The target is a 2'-5' RNA ligase family protein from Pseudonocardiales. The site runs from the end of a helix into a long, mostly looped stretch, where small alanines and glycines leave the backbone accessible among a few charged and hydrophobic side chains.

Target sequence: MAEAVDARLASAAAEQVRRLRADLASVGLPVPESEPSVRFALANAIPKAVREQLTEDLRLLVLPEVWLATLGSALTSEPALVLAAVPDAELLAAHNRVHDALAGRVRGAAARHLPGQWVPHCPLSRELTRTQLGRAMSALGVVKPLRAKVTAVGITDTRTGTFTPLRGP

The starting binder is a minibinder of 66 residues in three helices: SDEDDEALVKILVNVYDDSEDLSTKARKEIMEEIYEVLKKIVKKNPGYPPAKAFLRHVGRVIARLS

Here is the predicted structure of the unmutated complex.
Amino acid sequence: MAEAVDARLASAAAEQVRRLRADLASVGLPVPESEPSVRFALANAIPKAVREQLTEDLRLLVLPEVWLATLGSALTSEPALVLAAVPDAELLAAHNRVHDALAGRVRGAAARHLPGQWVPHCPLSRELTRTQLGRAMSALGVVKPLRAKVTAVGITDTRTGTFTPLRGP
Amino acid sequence: SDEDDEALVKILVNVYDDSEDLSTKARKEIMEEIYEVLKKIVKKNPGYPPAKAFLRHVGRVIARLS
């Protein structure tokens, strides 16, 4: 069982992500069914006390906009295609605030989401083979940068997809 | 070299991951060792922001495990 801290995109940006995902699905590529979001953290579980701390910390935070400026993928054998965000100072500060609440209080924290290791992004596909990645790039053509407001931050149960908002709406 | 430091940071991240199943005492000892190596990397390469961000995080973990 794994739980994540996810920042959900406002409806205008979320619809644009869904359109890109639909383009990929139209050529038979695997796409996420989850709501468009940027994952800040992933751990085995996020305990109630940590959720309470995070709720208080998020109450005072000015939520950053997420500048999804790059179409990209990880340098792994079967990466997901993503929209990568510019890791500007406001986004990194929000990310650090989240991890300040989690540090030493969660188990199984996924390394790729830790401070210093995090490439902020919104997934467009599930894991692709290299051949599928080439097809995905052809199917999408030119993808314009997307400025996304964050409408909610909360906990996602990654097994069920259930999202429990800690801040907004 | 910079390539050696980058490789070392990746090793330290793996050690961090592998320590998650250990007792609190053992995890703290490992985090303190990671912290000391990261300090040397950051001092040698202050323009390598991923090491600096990870160092800050590990310091927070140590404080919480104390």

The structures described here are predicted, and every change in binding is a model's assessment of them, not a measurement. Each round mutates the parent sequence, the best binder so far, and is judged against it.

Round 1 combines L22I, in a binder loop, with V61I, in helix 3, and the pair underperforms in silico. The backbone of L22 forms a hydrogen bond with target R107, whereas I22 has no stable contact. Position 61 leaves target A103 and G104 for Q117 as the binder adopts a different pose. Both mutations are chemically mild, and neither can be singled out.

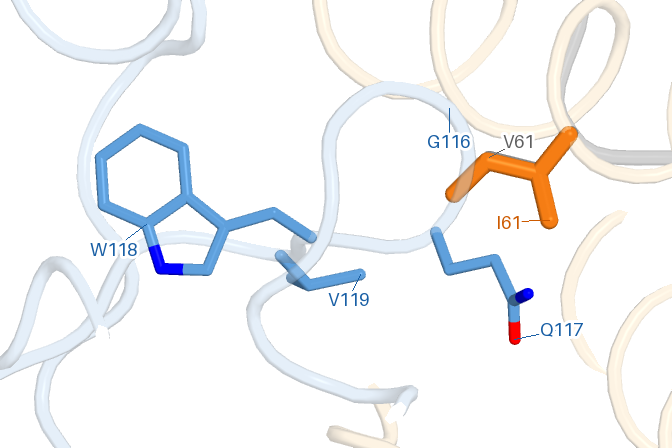
V61I near target G116, Q117 and W118, with the old binder laid onto the new pose, the old side chain in gray, the new one in orange and target residues in blue. Throughout, dashed lines are the polar contacts of just the one model drawn; the text counts only contacts that most of the models share.

With R64L, in round 2, the modelled interaction gets much weaker. From helix 3, R64 hydrogen-bonds to the backbone of target D100 and A103 and packs against A103, G104 and R105. Leucine keeps only the A103 contact, and new hydrogen bonds from binder E20 and R60 do not compensate. Arginine's reach and hydrogen-bond donors apparently outweigh any repulsion from target R105.

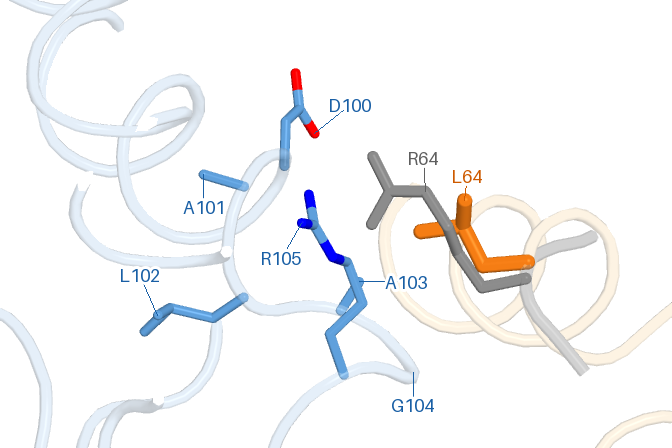
R64L beside target D100, A103, G104 and R105.

Round 3 pairs E20R with R64L, and the variant is far less likely to bind, by the model. No reliable pose emerges. In the parent, E20 of helix 1 hydrogen-bonds with target R107 and G108. An arginine there could repel R107, but R64L is already costly alone.

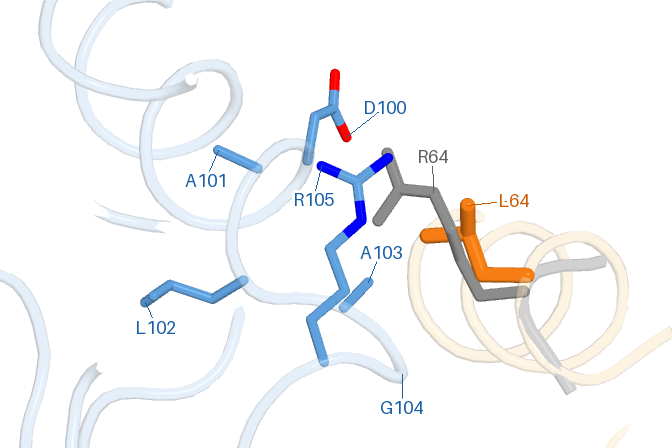
R64L with target residues D100 to R105.

R56K and H57L, both in helix 3, make round 4, which underperforms badly in silico. The parent's R56 forms a salt bridge with target D100, and H57 rests against target A103, L114 and P115. Lysine keeps the charge while leucine gives up a polar ring, but the model cannot place the variant with confidence, and their effects remain entangled.

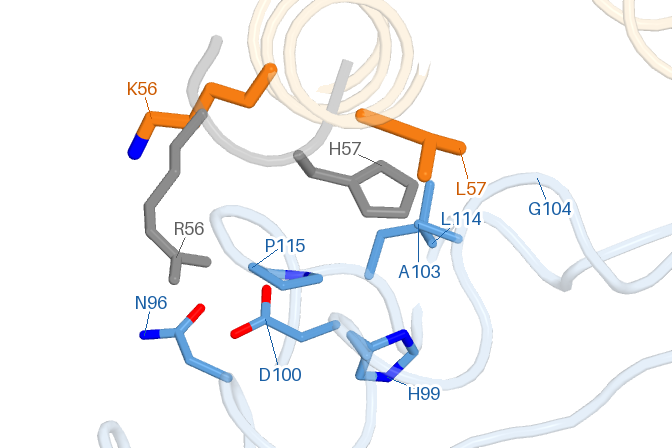
R56K and H57L near target D100, A103, L114 and P115.

V13I, in round 5, is expected to give a weaker binder. V13 of helix 1 packs against target Q117, while isoleucine only grazes A111. Binder Y16 loses target L114 and E20 loses G108, although E20 gains packing on R107 and binder F54 on L114. One extra carbon seems enough to disturb how this helix sits.

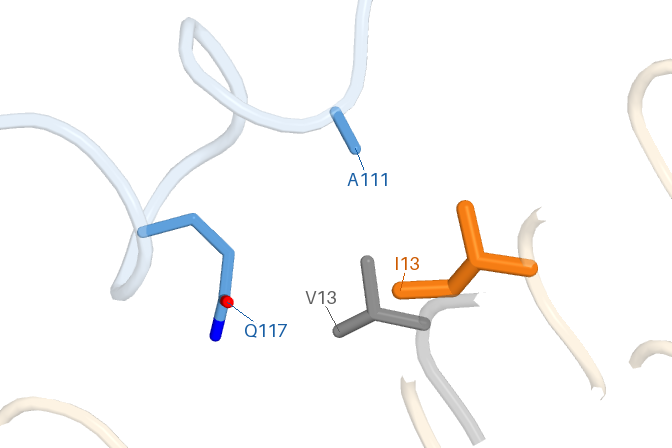
V13I with target A111 and Q117.

Round 6 brings A53D, F54L and R64G to helix 3, and the modelled interaction weakens sharply. The complex has no dependable pose. Aspartate puts a charge where A53 meets the nonpolar ring of target P115, leucine replaces a phenylalanine that only brushes the target, and glycine removes the hydrogen-bonding side chain of R64. The loss cannot be apportioned among them.

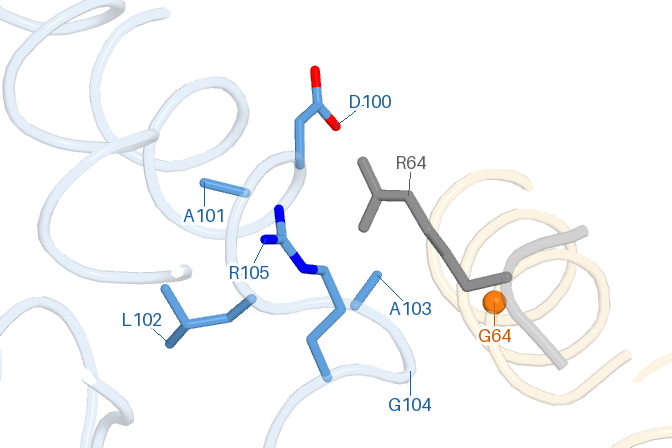
R64G beside target D100, A103, G104 and R105.

In round 7, V13A with D17E outperforms the parent in silico and takes its place. A13 still packs against target Q117. Also in helix 1, D17 packs only on target A111, whereas the longer glutamate adds M1 and A110 and hydrogen-bonds to the backbone of A111. Binder E20 trades its hydrogen bond with target G108 for one with N44. Extra reach at 17 and less bulk at 13 may both contribute.

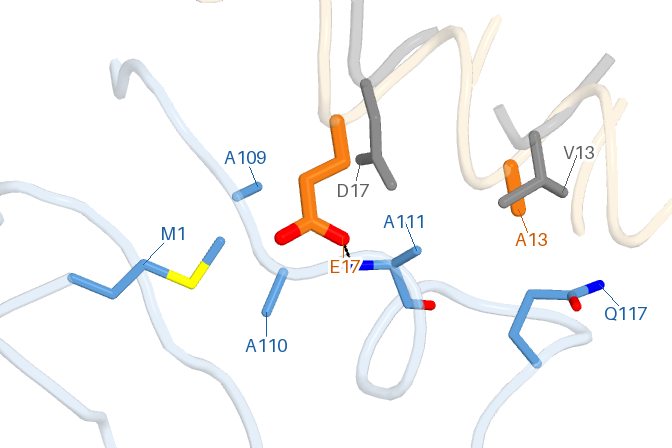
D17E and V13A with target M1, A110, A111 and Q117.

E20Q, in round 8, makes the design more likely to bind, by the model, and is carried forward. Glutamine retains the backbone hydrogen bond to target R107 and the packing on G108, adds packing on R107, and loses the bond to N44. The contacts only partly explain the gain, though a neutral amide may sit more easily than a carboxylate against the loop's backbone.

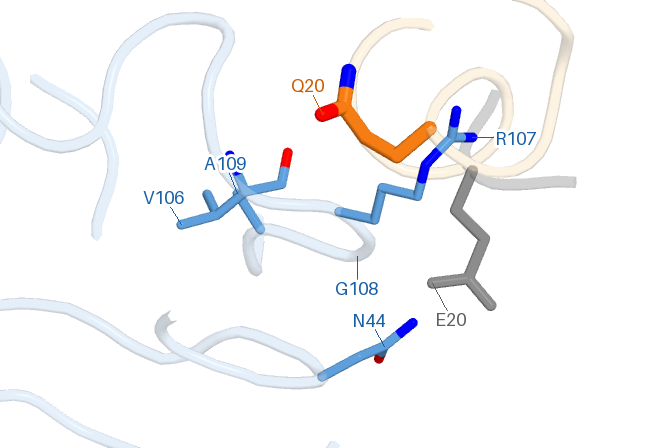
E20Q with target N44, R107 and G108.

Round 9 tests Q20M with F54H, and the result is expected to be a much weaker binder. Its placement is uncertain. Methionine removes the amide lying along target R107 and G108, while histidine brings polarity to a position that now packs against target L114. Either change could be responsible.

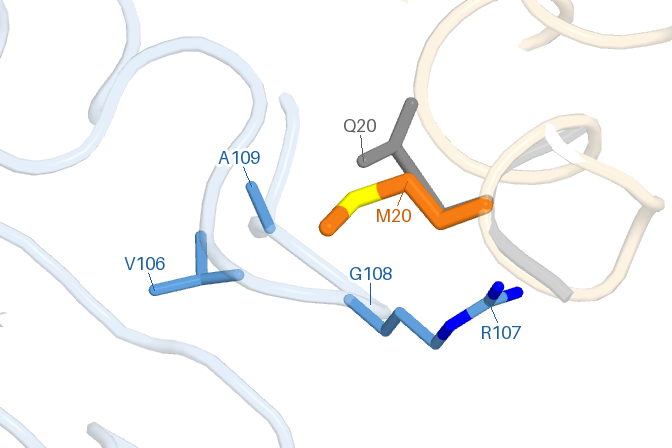
Q20M near target R107 and G108, with the variant laid onto the earlier design's pose.

After H57Y, in round 10, the modelled interaction gets weaker. Tyrosine keeps the histidine's contacts with target A103, L114 and P115 and adds H99, so lost packing is not the explanation. The larger ring may fit this space less comfortably.

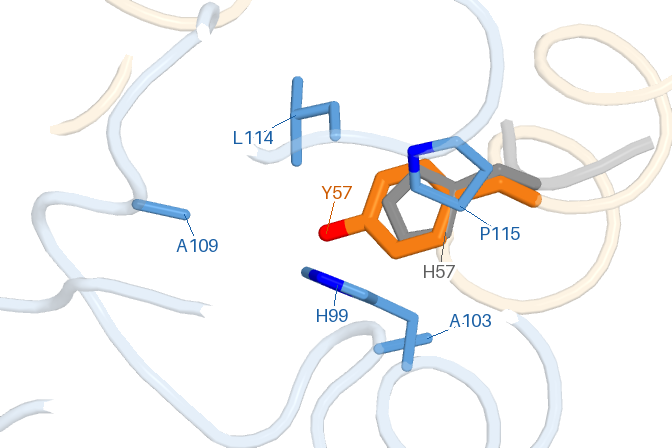
H57Y among target H99, A103, L114 and P115.

N14K, E17L and R56M together, in round 11, leave the design far less likely to bind, by the model. No convincing pose is found. Binder N14 only skims target A111, but E17 hydrogen-bonds to its backbone and R56 pairs with target D100. Hydrophobic replacements can supply neither polar interaction, which may account for the loss.

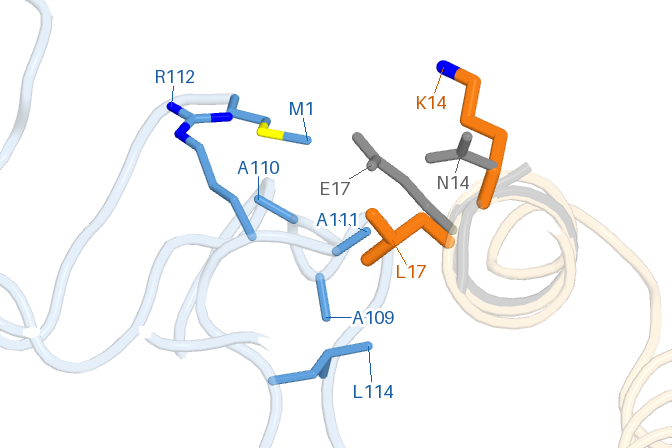
E17L and N14K near target A110, A111 and R112, with the variant laid onto the earlier design's pose.

Round 12 makes the single mutation E17R, which underperforms heavily in silico. Glutamate packs on target A110 and A111 and bonds to the A111 backbone, whereas the arginine variant has no trustworthy pose. The position probably needs a hydrogen-bond acceptor of modest size, and arginine is a long, positively charged donor.

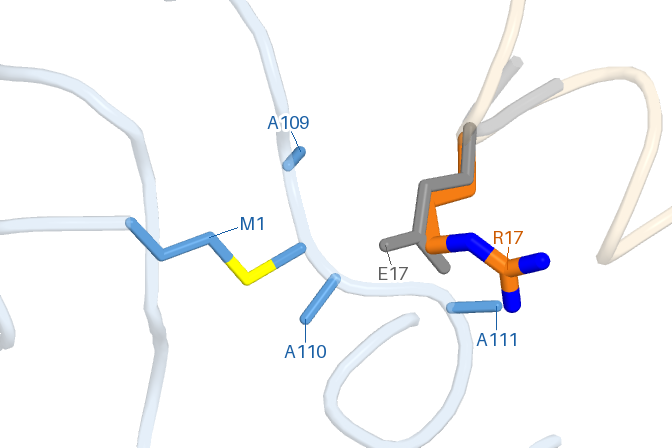
E17R near target A110 and A111, with the variant laid onto the earlier design's pose.

Round 13 combines D21S, P50V and L65M, and a weaker binder is expected. In helix 3, valine packs against target G116 as proline did, and M65 loses leucine's faint touch on G104. S21 skims target R107 but no longer N44, and binder R27 gains packing on R107. These small shifts offer no clear cause.

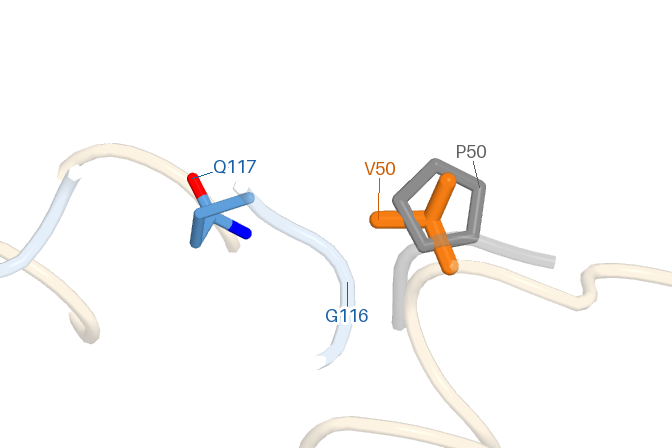
P50V beside target G116 and Q117.

With F54L alone, in round 14, the modelled interaction gets stronger, and the variant becomes the parent sequence. Leucine packs against target L114 just as phenylalanine does. The gains lie elsewhere: binder E17 reaches target A109, Q20 hydrogen-bonds to N44, and H57 meets H99. A smaller hydrophobic side chain may let the surfaces settle together, which also suggests that the other mutations caused the loss in round 6.

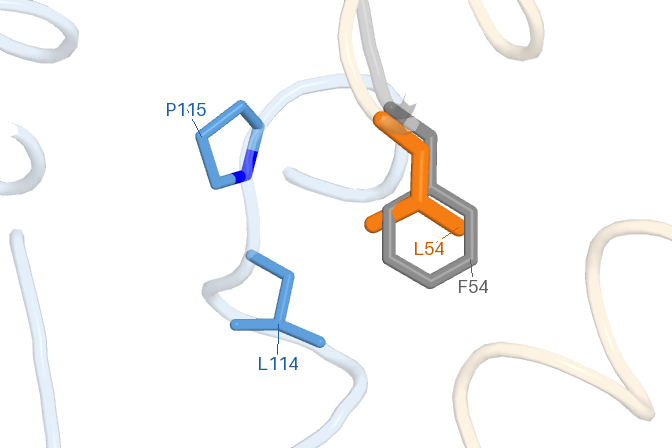
F54L with target L114 and P115.

V9L, R27W and P50A, in round 15, are expected to make a stronger binder, and all three are kept. In helix 2, R27 holds a positive charge near target R107, whereas tryptophan packs against R107 and G104. A50 preserves the contact with target G116, and L9, like valine, hardly reaches Q117. Binder Q20 exchanges its bond to target N44 for bonds to the backbone of G108 and A109. Replacing repulsion with aromatic packing is a plausible cause, but W27 is not tested alone.

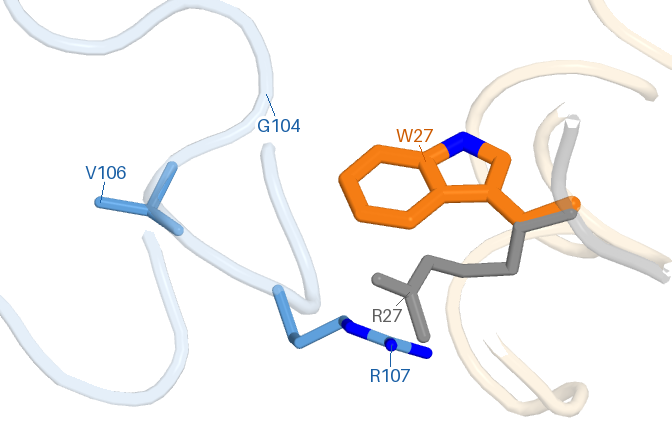
R27W with target G104, V106 and R107.

R60K, in round 16, performs about the same in silico, and the parent sequence stays. Lysine keeps this helix 3 position packed against target D100 and A103 but loses the salt bridge to D100. That ion pair seems dispensable as long as a long, basic side chain remains.

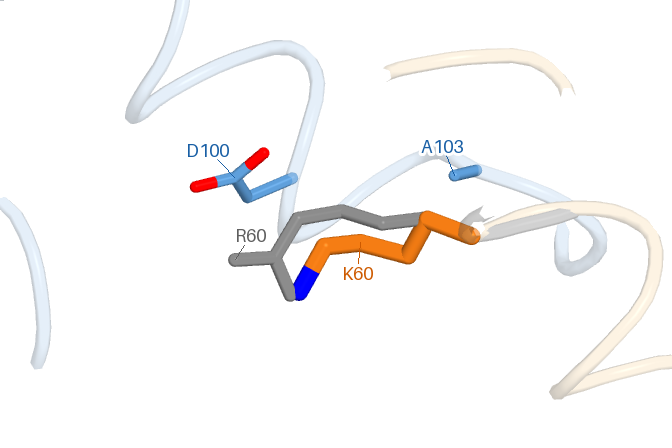
R60K beside target D100 and A103.

Round 17 tries H57L by itself, and the design is much less likely to bind, by the model. Histidine now lies against target H99, A103 and P115, while leucine yields no credible pose. A branched aliphatic group apparently cannot stand in for the flat, polar ring, and this mutation may well explain round 4.

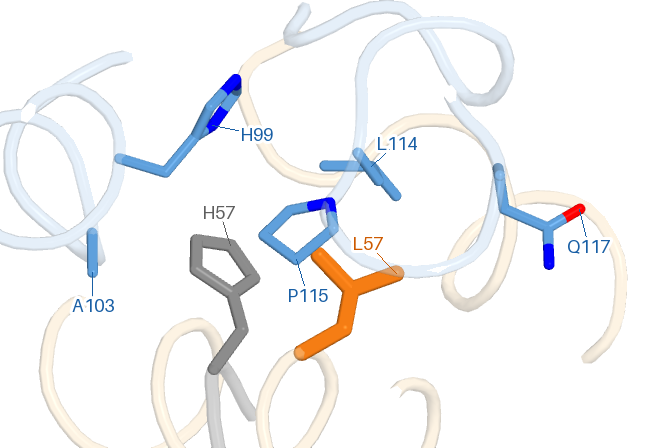
H57L near target H99, A103 and P115, with the variant laid onto the earlier design's pose.

In round 18, H57Y on the current parent makes the modelled interaction far weaker. The same mutation cost less in round 10, but now the model cannot settle on a pose. The intervening mutations may leave less room for a large ring against target H99, A103 and P115.

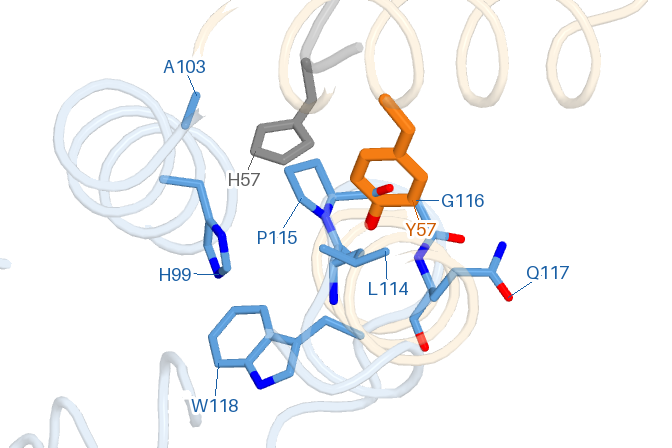
H57Y near target H99, A103 and P115, with the variant laid onto the earlier design's pose.

The best design is that of round 15, carrying V9L, V13A, D17E, E20Q, R27W, P50A and F54L. Its interface is confidently predicted, and it is expected to be a much stronger binder than the starting design.

Final sequence: SDEDDEALLKILANVYEDSQDLSTKAWKEIMEEIYEVLKKIVKKNPGYPAAKALLRHVGRVIARLS

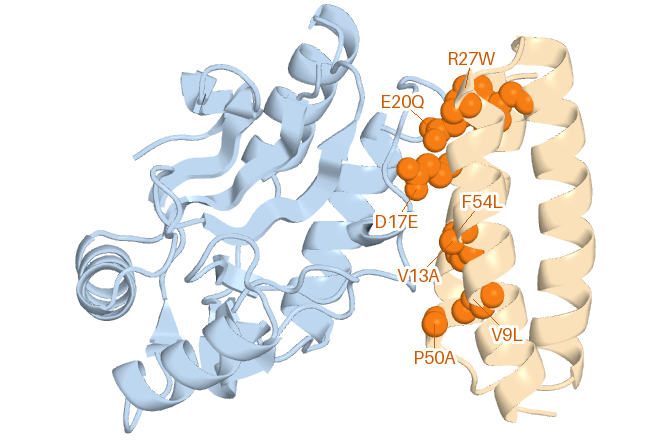
The final complex, with the target in pale blue, the binder in pale orange and side chains that differ from the start as orange spheres.

For this target, the predictions favor polar side chains that reach its exposed backbone: binder R64 at target D100 and A103, E17 at A111, and Q20 along R107 to A109. They also favor histidine at binder position 57, between target H99, A103 and P115, and a long side chain, arginine or lysine, at 60.

Around these anchors, the preferred packing is mostly compact. Binder L54 joins Y16 against target L114, V61 covers A103 and G104, and alanines at 13, 50 and 53 face Q117, G116 and P115. Binder W27 supplies a broad surface beside target R107, although the evidence for it, and for the alanines at 13 and 50, comes from combined mutations. The clearest changes to avoid, by the model, are leucine at 64, arginine at 17, isoleucine at 13, and leucine or tyrosine at 57.